Changing a minibinder against UPF0102 protein MRAB57_5429

The target is UPF0102 protein MRAB57_5429, from Mycobacteriaceae.

Target sequence: MTTLKAMSRIQLGAMGEALAADHLRAMGLRILHRNWRCRHGELDVIACDDARRTVVFVEVKTRTGDAFGGLAYAVTERKVRRLRRLAGLWLAGQDDGWAAVRLDVIGVRLAQDRVPVITHLQGIG

Starting binder: MEELIEEIKKEIEELVKELSKELGVEYNVKVKVIPEGDFKLVEVTVEAEGGAFKFQHPLEPPVLENKEEFLKSLKGSVRFAAKYLKKLE

Folding the sequences together gives this model.
């Protein structure tokens, strides 16, 4: 078992994203894409709720500290606009139609000797 | 609000009892409400001998208008946490 002490920031981020993806699956969502990139940026996780025909774009933030208080306040209008733009670019490349679009943020706190925390903000914009 | 929180606690406690039987792990659960600016977070802690996992979901007006959907989301997080903790054994 790899300890958190031995993990780089990149490895820690990947672990946080994997946990977020597993959490989304447990909530009934299907993962469509991870780490989608274009010239304007990247989308961490793209999922869908098949029953509601809703595509969900999820930003995952992995942290080691206690700075999860205020996660909702850390999501600015500028960041929401950026996510919405990237979501639009991804959607433009798809043949399928969805009835709705949702933007989510998942904060994952991972640190040695500390209880993991997932904070899930649904529908931020 | 107080009635919603008590309903959430009851539902989550029943789910955890079911998961304990299903997975063969003794789980404990705590449900708290944490203030976050102008709204509140429901924080659930699932505990087992090998560790614990916390998750937080905001209580915002759209969520309050669809209590069943909010509770379904919380239950999904609890199932995730229980399975995660089982792997640690």
């Amino acid at each position: 078992m790899t300890t958190l002490k031995a993990m780089s920031r990149i490895q820690l981020g990947a672990m946080g994203e994997a946990l977020a993806a597993d959490h989304l699956r447990a909530m009934g969502l299907r993962i469509l894409h991870r780490n989608w990139r274009c010239r304007h940026g990247e989308l961490d996780v793209i999922a869908c709720d098949d029953a509601r025909r809703t595509v969900v774009f999820v930003e995952v933030k992995t942290r080691t500290g206690d700075a999860f208080g205020g996660l909702a306040y850390a999501v600015t209008e500028r960041k929401v606009r950026r996510l919405r733009r990237l979501a639009g670019l991804w959607l433009a490349g798809q043949d399928d139609g969805w009835a709705a679009v949702r933007l989510d943020v998942i904060g994952v706190r991972l640190a040695q000797d500390r209880v993991p925390v997932i904070t899930h903000l649904q529908g931020i914009g | 609000m107080e009635e919603l929180i008590e309903e959430i606690k009851k539902e989550i406690e029943e789910l955890v009892k079911e998961l304990s039987k299903e997975l063969g792990v003794e789980y404990n659960v705590k449900v708290k409400v944490i203030p976050e600016g102008d709204f509140k977070l429901v924080e659930v802690t699932v505990e087992a001998e090998g560790g614990a996992f916390k998750f937080q979901h905001p209580l915002e007006p759209p969520v309050l208008e669809n209590k069943e959907e909010f509770l379904k989301s919380l239950k999904g997080s609890v199932r995730f946490a229980a399975k995660y903790l089982k792997k640690l054994e």

Every structure and binding outcome here comes from a model, and none has been measured.

Round 1. We begin with Gly37Lys/Ala52Pro in the binder. Gly37 sits in a loop with no lasting target contact, while Ala52, in the third strand, rests against the target's Val115. The predicted binding verdict: much worsened. The model cannot place this variant reliably. Proline lacks a backbone NH and may distort the strand, though losing a flexible glycine could also matter. The starting design remains the current lead.

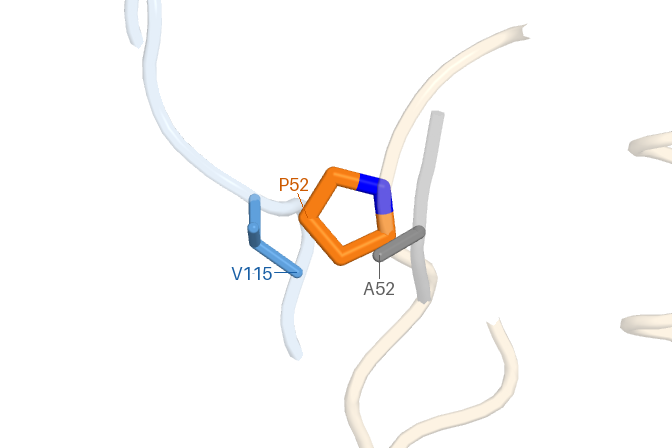
Ala52Pro near target Val115, overlaid on the earlier pose, with the old side chain gray, the new one orange and target residues blue. Each close-up shows one of several predicted models, with close polar atoms joined by dashes; the discussion ignores those that don't recur across predictions.

Round 2. Next is Phe53Leu/Gln56Ser, both in the third strand. Phe53 touches target Pro116 and Ile118. Gln56 lies against target Val117 and Thr119, hydrogen-bonds to Thr119, and pairs backbone to backbone with Ile118 and His120. Given these substitutions, the model would expect greatly diminished binding. No dependable pose emerges. Shrinking both side chains together may leave the paired strands too little support.

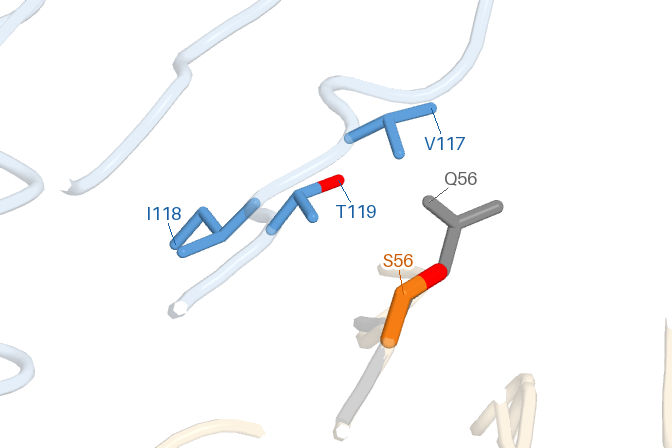
Gln56Ser beside target Val117, Ile118 and Thr119.

Round 3. In Asp38Leu/Phe55Tyr/Phe80Met, the loop residue Asp38 has no steady partner, strand residue Phe55 touches target Ile118, and Phe80, on the second helix, meets target Asp22, His23 and Ile118. The interaction is predicted to lose much of its strength against the current lead. Tyr55 adds target His23, but Met80 trades Ile118 for Ala26, and binder Ser73 loses its hydrogen bond to target Gln122. Perhaps a flexible methionine bridges the target's helix and strand less well than a ring.

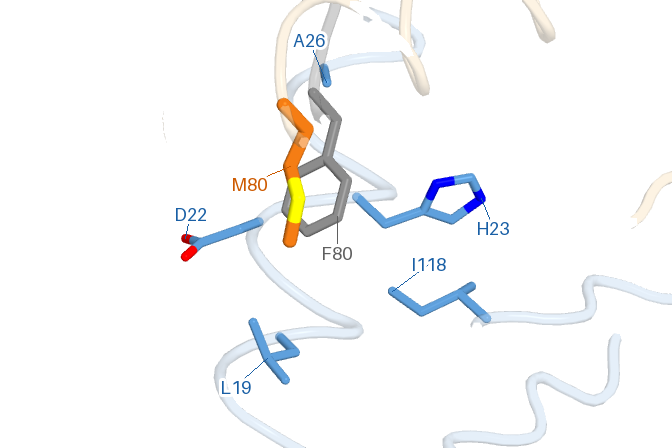
Phe80Met among target Leu19, Asp22, His23, Ala26 and Ile118.

Round 4. Now take Phe53Ile/Gln56Ile/Gly76Leu, which changes the two strand positions from round 2 and a helix glycine that grazes target Ala26. The modelled verdict on binding: worsened. Leu76 reaches target Met27, but Ile53 loses Ile118, and Ile56 loses the hydrogen bonds to Thr119 and His120. Binder Ser77 also gives up its hydrogen bond to target His23. The added hydrophobic contact apparently cannot repay those losses.

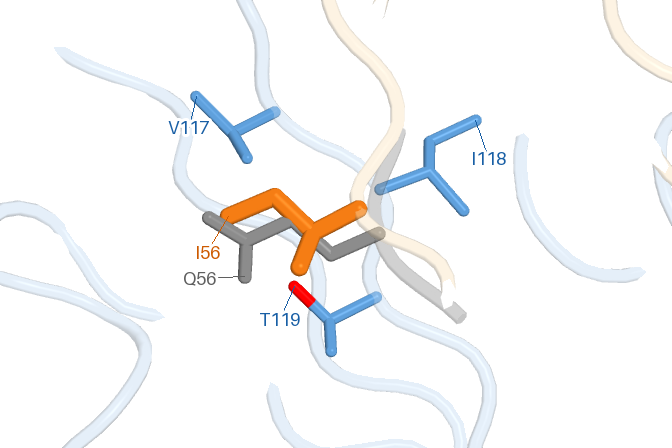
Gln56Ile beside target Val117, Ile118 and Thr119.

Round 5. Phe55Tyr/Gln56Tyr/Ser77Asn alters the strand over target Val117 to Thr119, along with the serine bonded to target His23. With these changes, the model would expect far weaker binding. It finds no convincing arrangement of the chains. Adjacent tyrosines may crowd the strand, or asparagine may be too long for the serine's place; we cannot separate these possibilities.

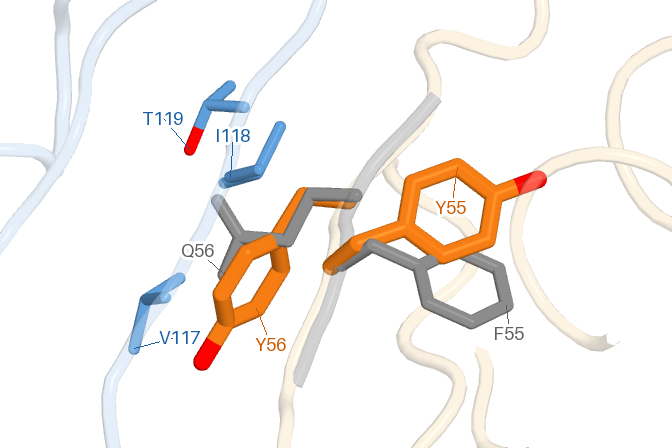
Gln56Tyr and Phe55Tyr overlaid on the earlier pose, with target Val117, Ile118 and Thr119.

Round 6. Consider Phe53Met/Lys54Val. Phe53 covers target Pro116 and Ile118, while Lys54 pairs with their backbones and lies along Val115 and Val117. This variant's interaction is predicted to fall far below the current lead's, and its placement is uncertain. Valine generally suits strands, but it may lack the reach that lets lysine's hydrocarbon stem cover the target's valines.

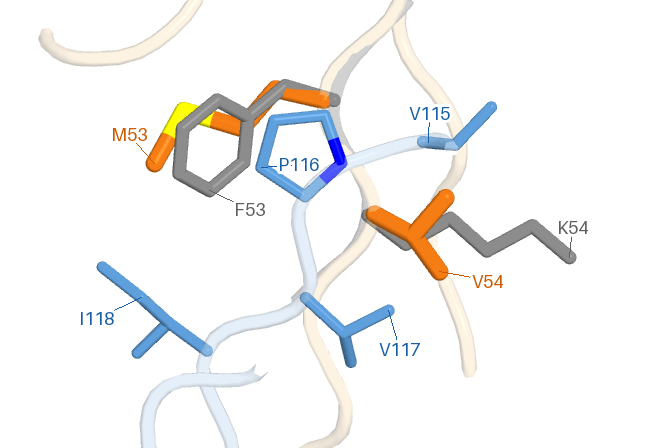
Lys54Val and Phe53Met overlaid on the earlier pose, with target Val115, Pro116, Val117 and Ile118.

Round 7. Gln56Tyr/Ser77Asn/Phe80Gln replaces the binder's partners for target Thr119 and His23, including the ring that reaches Ile118. The computed binding verdict: much worsened, with no trustworthy pose. Glutamine is probably a poor substitute for that hydrophobic ring, but the other two substitutions also appeared in round 5, so they could be responsible.

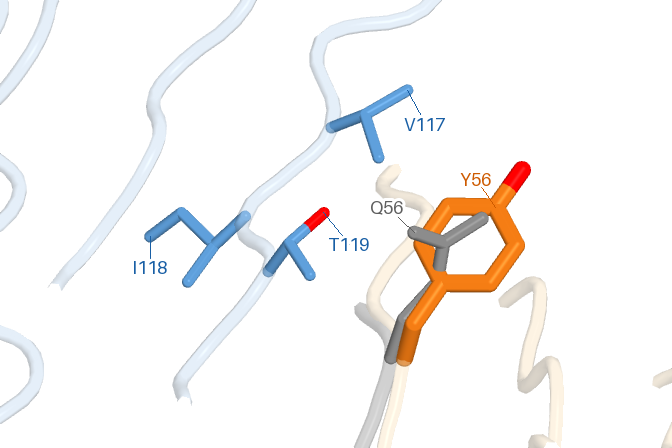
Gln56Tyr overlaid on the earlier pose, with target Val117, Ile118 and Thr119.

Round 8. We turn to Ile34Val/Glu69Gln/Ser73Asp. Ile34, in the first strand, has no regular target contact. On the second helix, Glu69 forms a salt bridge with target Arg52, and Ser73 hydrogen-bonds to target Gln122. Given this trio, the model would expect improved binding. Gln69 touches and hydrogen-bonds to Arg52, while Asp73 keeps Gln122 and adds Met27. Binder Lys72 no longer sits near Arg52, which may relieve repulsion between positive charges. No single substitution can take the credit, and all three enter the new lead.

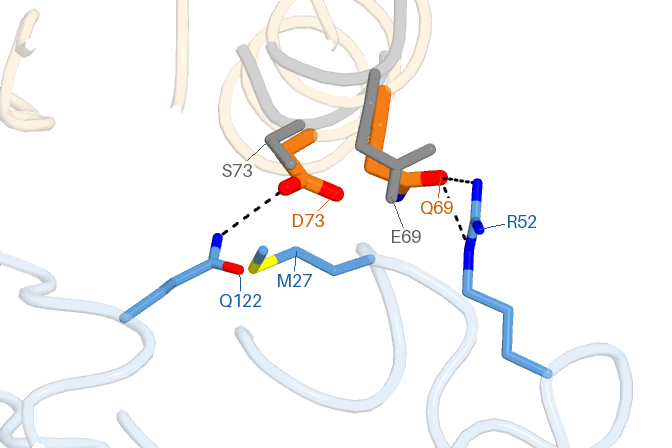
Ser73Asp and Glu69Gln with target Met27, Arg52 and Gln122.

Round 9. Lys21Glu/Asp38Pro changes a residue in the first helix and one in a loop, neither in steady contact with the target. The interaction is predicted to keep about the strength of the current lead. The new residues make no lasting contacts either, which probably explains the tolerance. We keep the lead as it is.

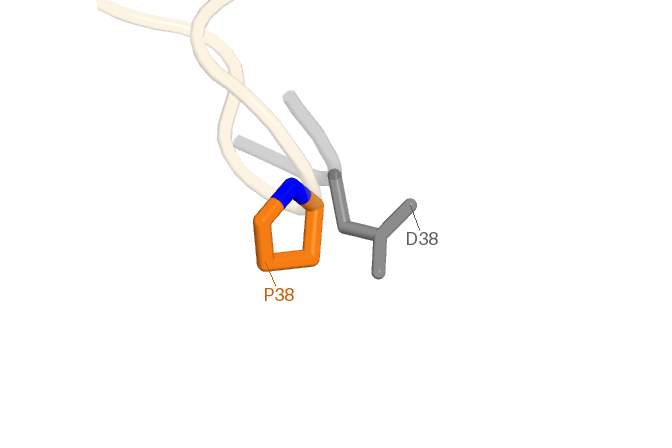
Asp38Pro, with no target residue near enough to draw.

Round 10. In Phe53Met/Pro58Leu/Leu59Ile, Phe53 covers target Pro116 and Ile118, Pro58 touches target Leu121 at the strand's end, and loop residue Leu59 has no steady partner. The predicted binding verdict: about steady. Leu58 keeps Leu121 and gains a backbone hydrogen bond to His120, whereas Met53 only brushes Val115 and Pro116. A gain and a loss may be cancelling, and nothing is carried forward.

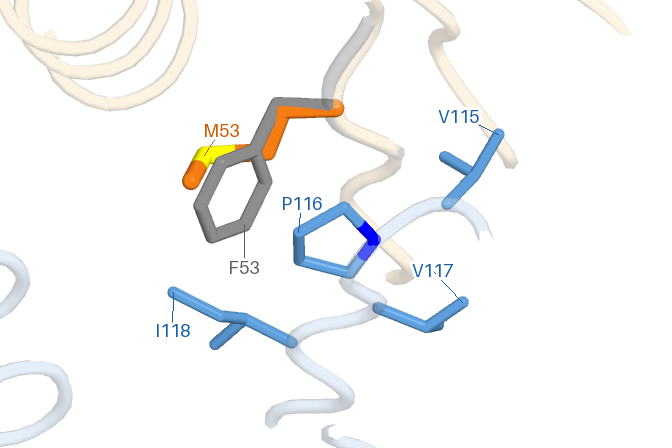
Phe53Met beside target Val115, Pro116, Val117 and Ile118.

Round 11. Ala52Arg/Phe53Leu/Phe80Ile changes the alanine on target Val115 and both phenylalanines flanking target Ile118. Here the model would expect sharply diminished binding. It settles on no reliable pose. Removing both rings may strip the hydrophobic center, and a long, charged arginine may fit poorly beside Val115.

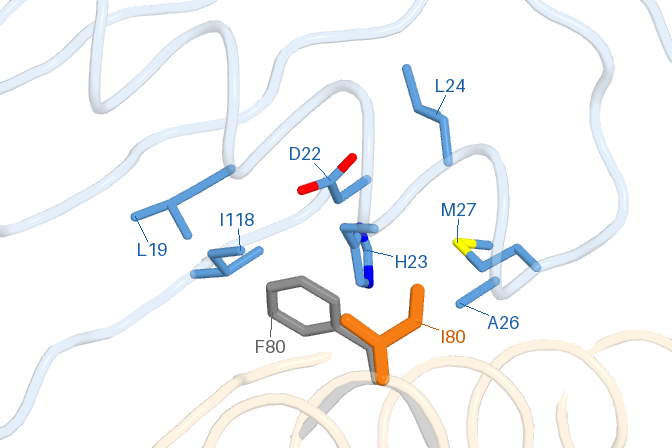
Phe80Ile overlaid on the earlier pose, with target Leu19, Asp22, His23, Leu24, Ala26, Met27 and Ile118.

Round 12. Now comes Phe55Val/Pro58Leu. In the current lead, Phe55 touches target His23 and Ile118, and Pro58 rests on target Leu121. The interaction is predicted to gain strength. Val55 hardly reaches Ile118, but Leu58 keeps Leu121 and bonds to the His120 backbone, plausibly through the NH that proline lacks. Binder His57 takes over the hydrogen bond to target Gln122 from Asp73, and binder Phe39 reaches target Val75. Longer strand pairing may help, as may less bulk at 55. Both substitutions join the lead.

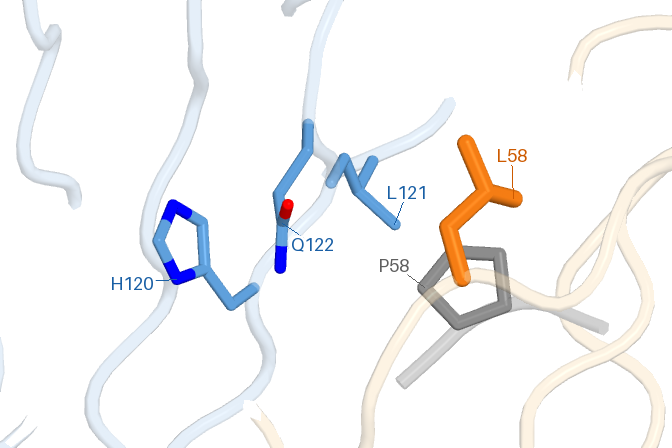
Pro58Leu beside target His120, Leu121 and Gln122.

Round 13. Val55Ile/Leu58Glu revisits those positions, where valine skims target Ile118 and leucine meets His120 and Leu121. The modelled binding verdict: essentially steady. Ile55 remains marginal, and Glu58 preserves both the backbone bond and the Leu121 contact. This suggests that the backbone at 58 matters more than a hydrophobic side chain. The lead stands.

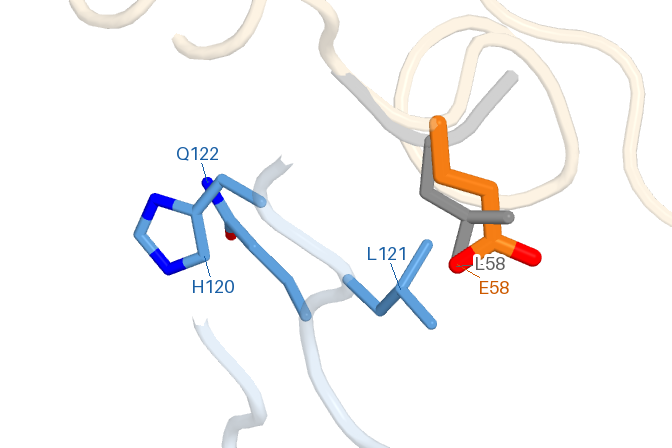
Leu58Glu beside target His120, Leu121 and Gln122.

Round 14. In Glu36Asp/Phe53Tyr/Asp73Gln, first-strand Glu36 touches target Phe68, Phe53 covers Pro116 and Ile118, and Asp73 touches Met27. Given these substitutions, the model would expect binding that is greatly diminished. Asp36 moves to target Gly70 and the Leu71 backbone, while Tyr53 and Gln73 keep the old partners. However, binder Ser77 loses its bond to His23 and Phe80 loses Ile118, suggesting that the second helix sits less well.

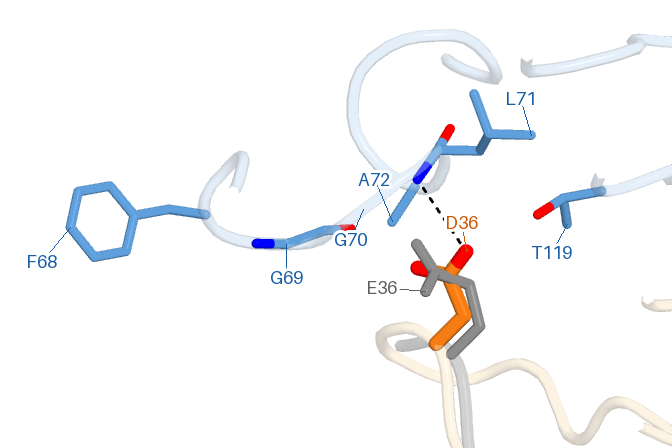
Glu36Asp with target Phe68, Gly69, Gly70, Leu71, Ala72 and Thr119.

Round 15. Gln56Phe/Asp73Phe puts rings in place of the glutamine bonded to target Thr119 and the aspartate against target Met27. The interaction is predicted to be far weaker than the current lead's. Phe56 keeps the backbone pairing and adds target Phe68, but cannot hydrogen-bond to Thr119 through its side chain. Phe73 still touches Met27, while binder Ala52 and Lys54 slip off target Val115. The extra bulk may disturb the fit while sacrificing a polar contact.

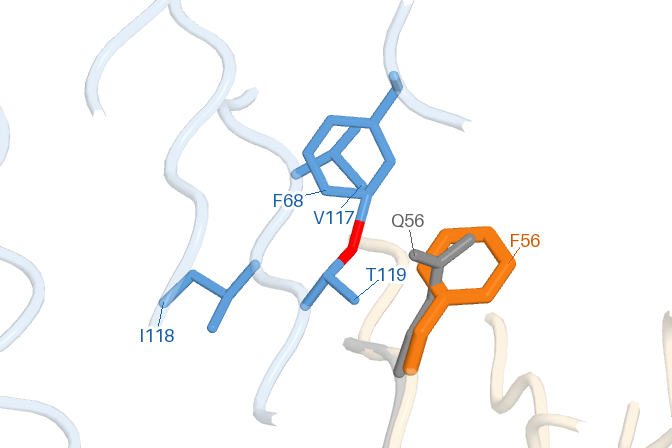
Gln56Phe beside target Phe68, Val117, Ile118 and Thr119.

Round 16. With Leu41Asn/Ala52His/Phe53Met, we change a second-strand leucine that grazes target Thr119 and Leu121, plus the residues covering Val115, Pro116 and Ile118. The computed binding verdict: much worsened. The model offers no credible pose. Met53 was tolerated in round 10, so suspicion falls more on crowding at 52, or on a polar residue at 41 unsettling the binder's sheet.

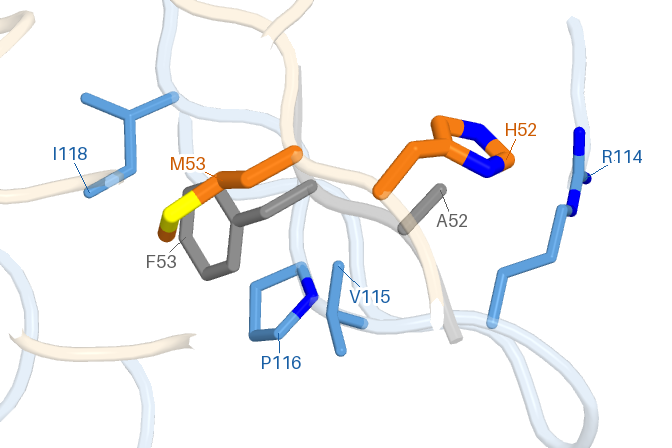
Phe53Met and Ala52His with target Arg114, Val115, Pro116 and Ile118.

Round 17. Phe53His/Glu65Ile replaces the ring on target Pro116 and Ile118 and a loop glutamate at the fringe of target Arg52. For this pair, the model would expect a large drop in binding. His53 keeps both contacts and hydrogen-bonds to the Pro116 backbone, and Ile65 touches target Gln122, but Ser77 again loses His23. A polar ring may suit this hydrophobic patch poorly, though the contacts do not fully explain so large a drop.

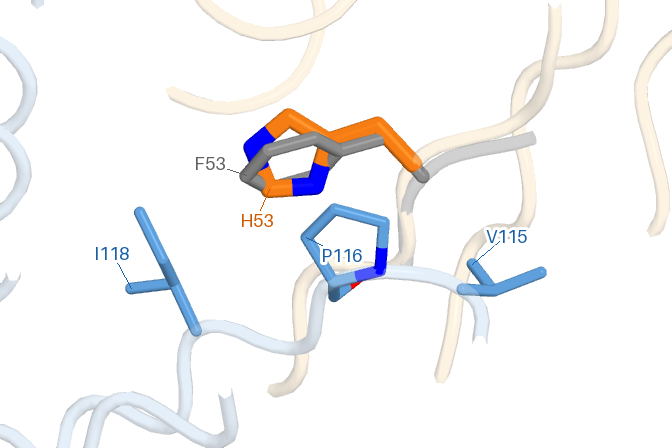
Phe53His beside target Val115, Pro116 and Ile118.

Round 18. Phe53Leu/Gln56Asn shortens the residues over target Pro116 and Ile118, and over Val117 and Thr119. The interaction is predicted to keep roughly the current lead's strength. Leu53 loses Ile118 and Asn56 loses Val117, but the backbone pairing and the hydrogen bond to Thr119 survive. An amide may preserve what serine could not in round 2, although the lead has also changed since then. Neither substitution is kept.

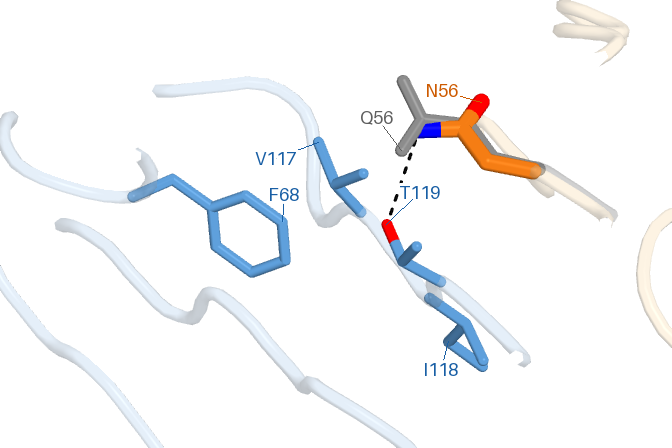
Gln56Asn beside target Phe68, Val117, Ile118 and Thr119.

The best design is therefore the one from round 12, carrying Ile34Val/Phe55Val/Pro58Leu/Glu69Gln/Ser73Asp. It is predicted to bind better than the start, with a confidently modelled interface.

Final binder: MEELIEEIKKEIEELVKELSKELGVEYNVKVKVVPEGDFKLVEVTVEAEGGAFKVQHLLEPPVLENKEQFLKDLKGSVRFAAKYLKKLE

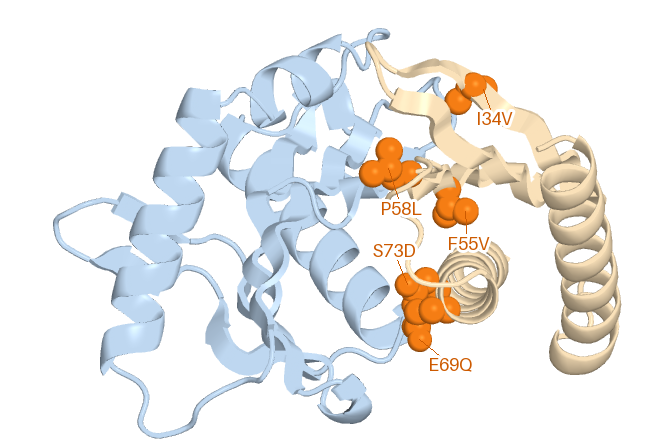
The final complex, with the target pale blue, the binder pale orange and side chains that differ from the start as orange spheres.

So what does this target want? The predictions favor a binder strand whose backbone at 54, 56 and 58 pairs with target Pro116, Ile118 and His120. Along it, they favor a small Ala52, a hydrophobic residue at 53, the long stem of Lys54, and an amide at 56 for target Thr119. Valine or isoleucine suffices at 55, and leucine or glutamate at 58 supplies a backbone NH.

Beside that strand, they favor a helix with Asp73 against target Met27, Ser77 bonded to His23, Phe80 spanning the target's helix and Ile118, and Tyr84 on Leu19. Binder Glu36 and Phe39 extend the interface to target Phe68, Val75 and Leu121.

They disfavor proline or bulk at 52, aromatic rings at 56, polar rings at 53, replacing Phe80, and losing the bond between Ser77 and target His23. Because every round combined substitutions, these preferences remain inferences about individual positions.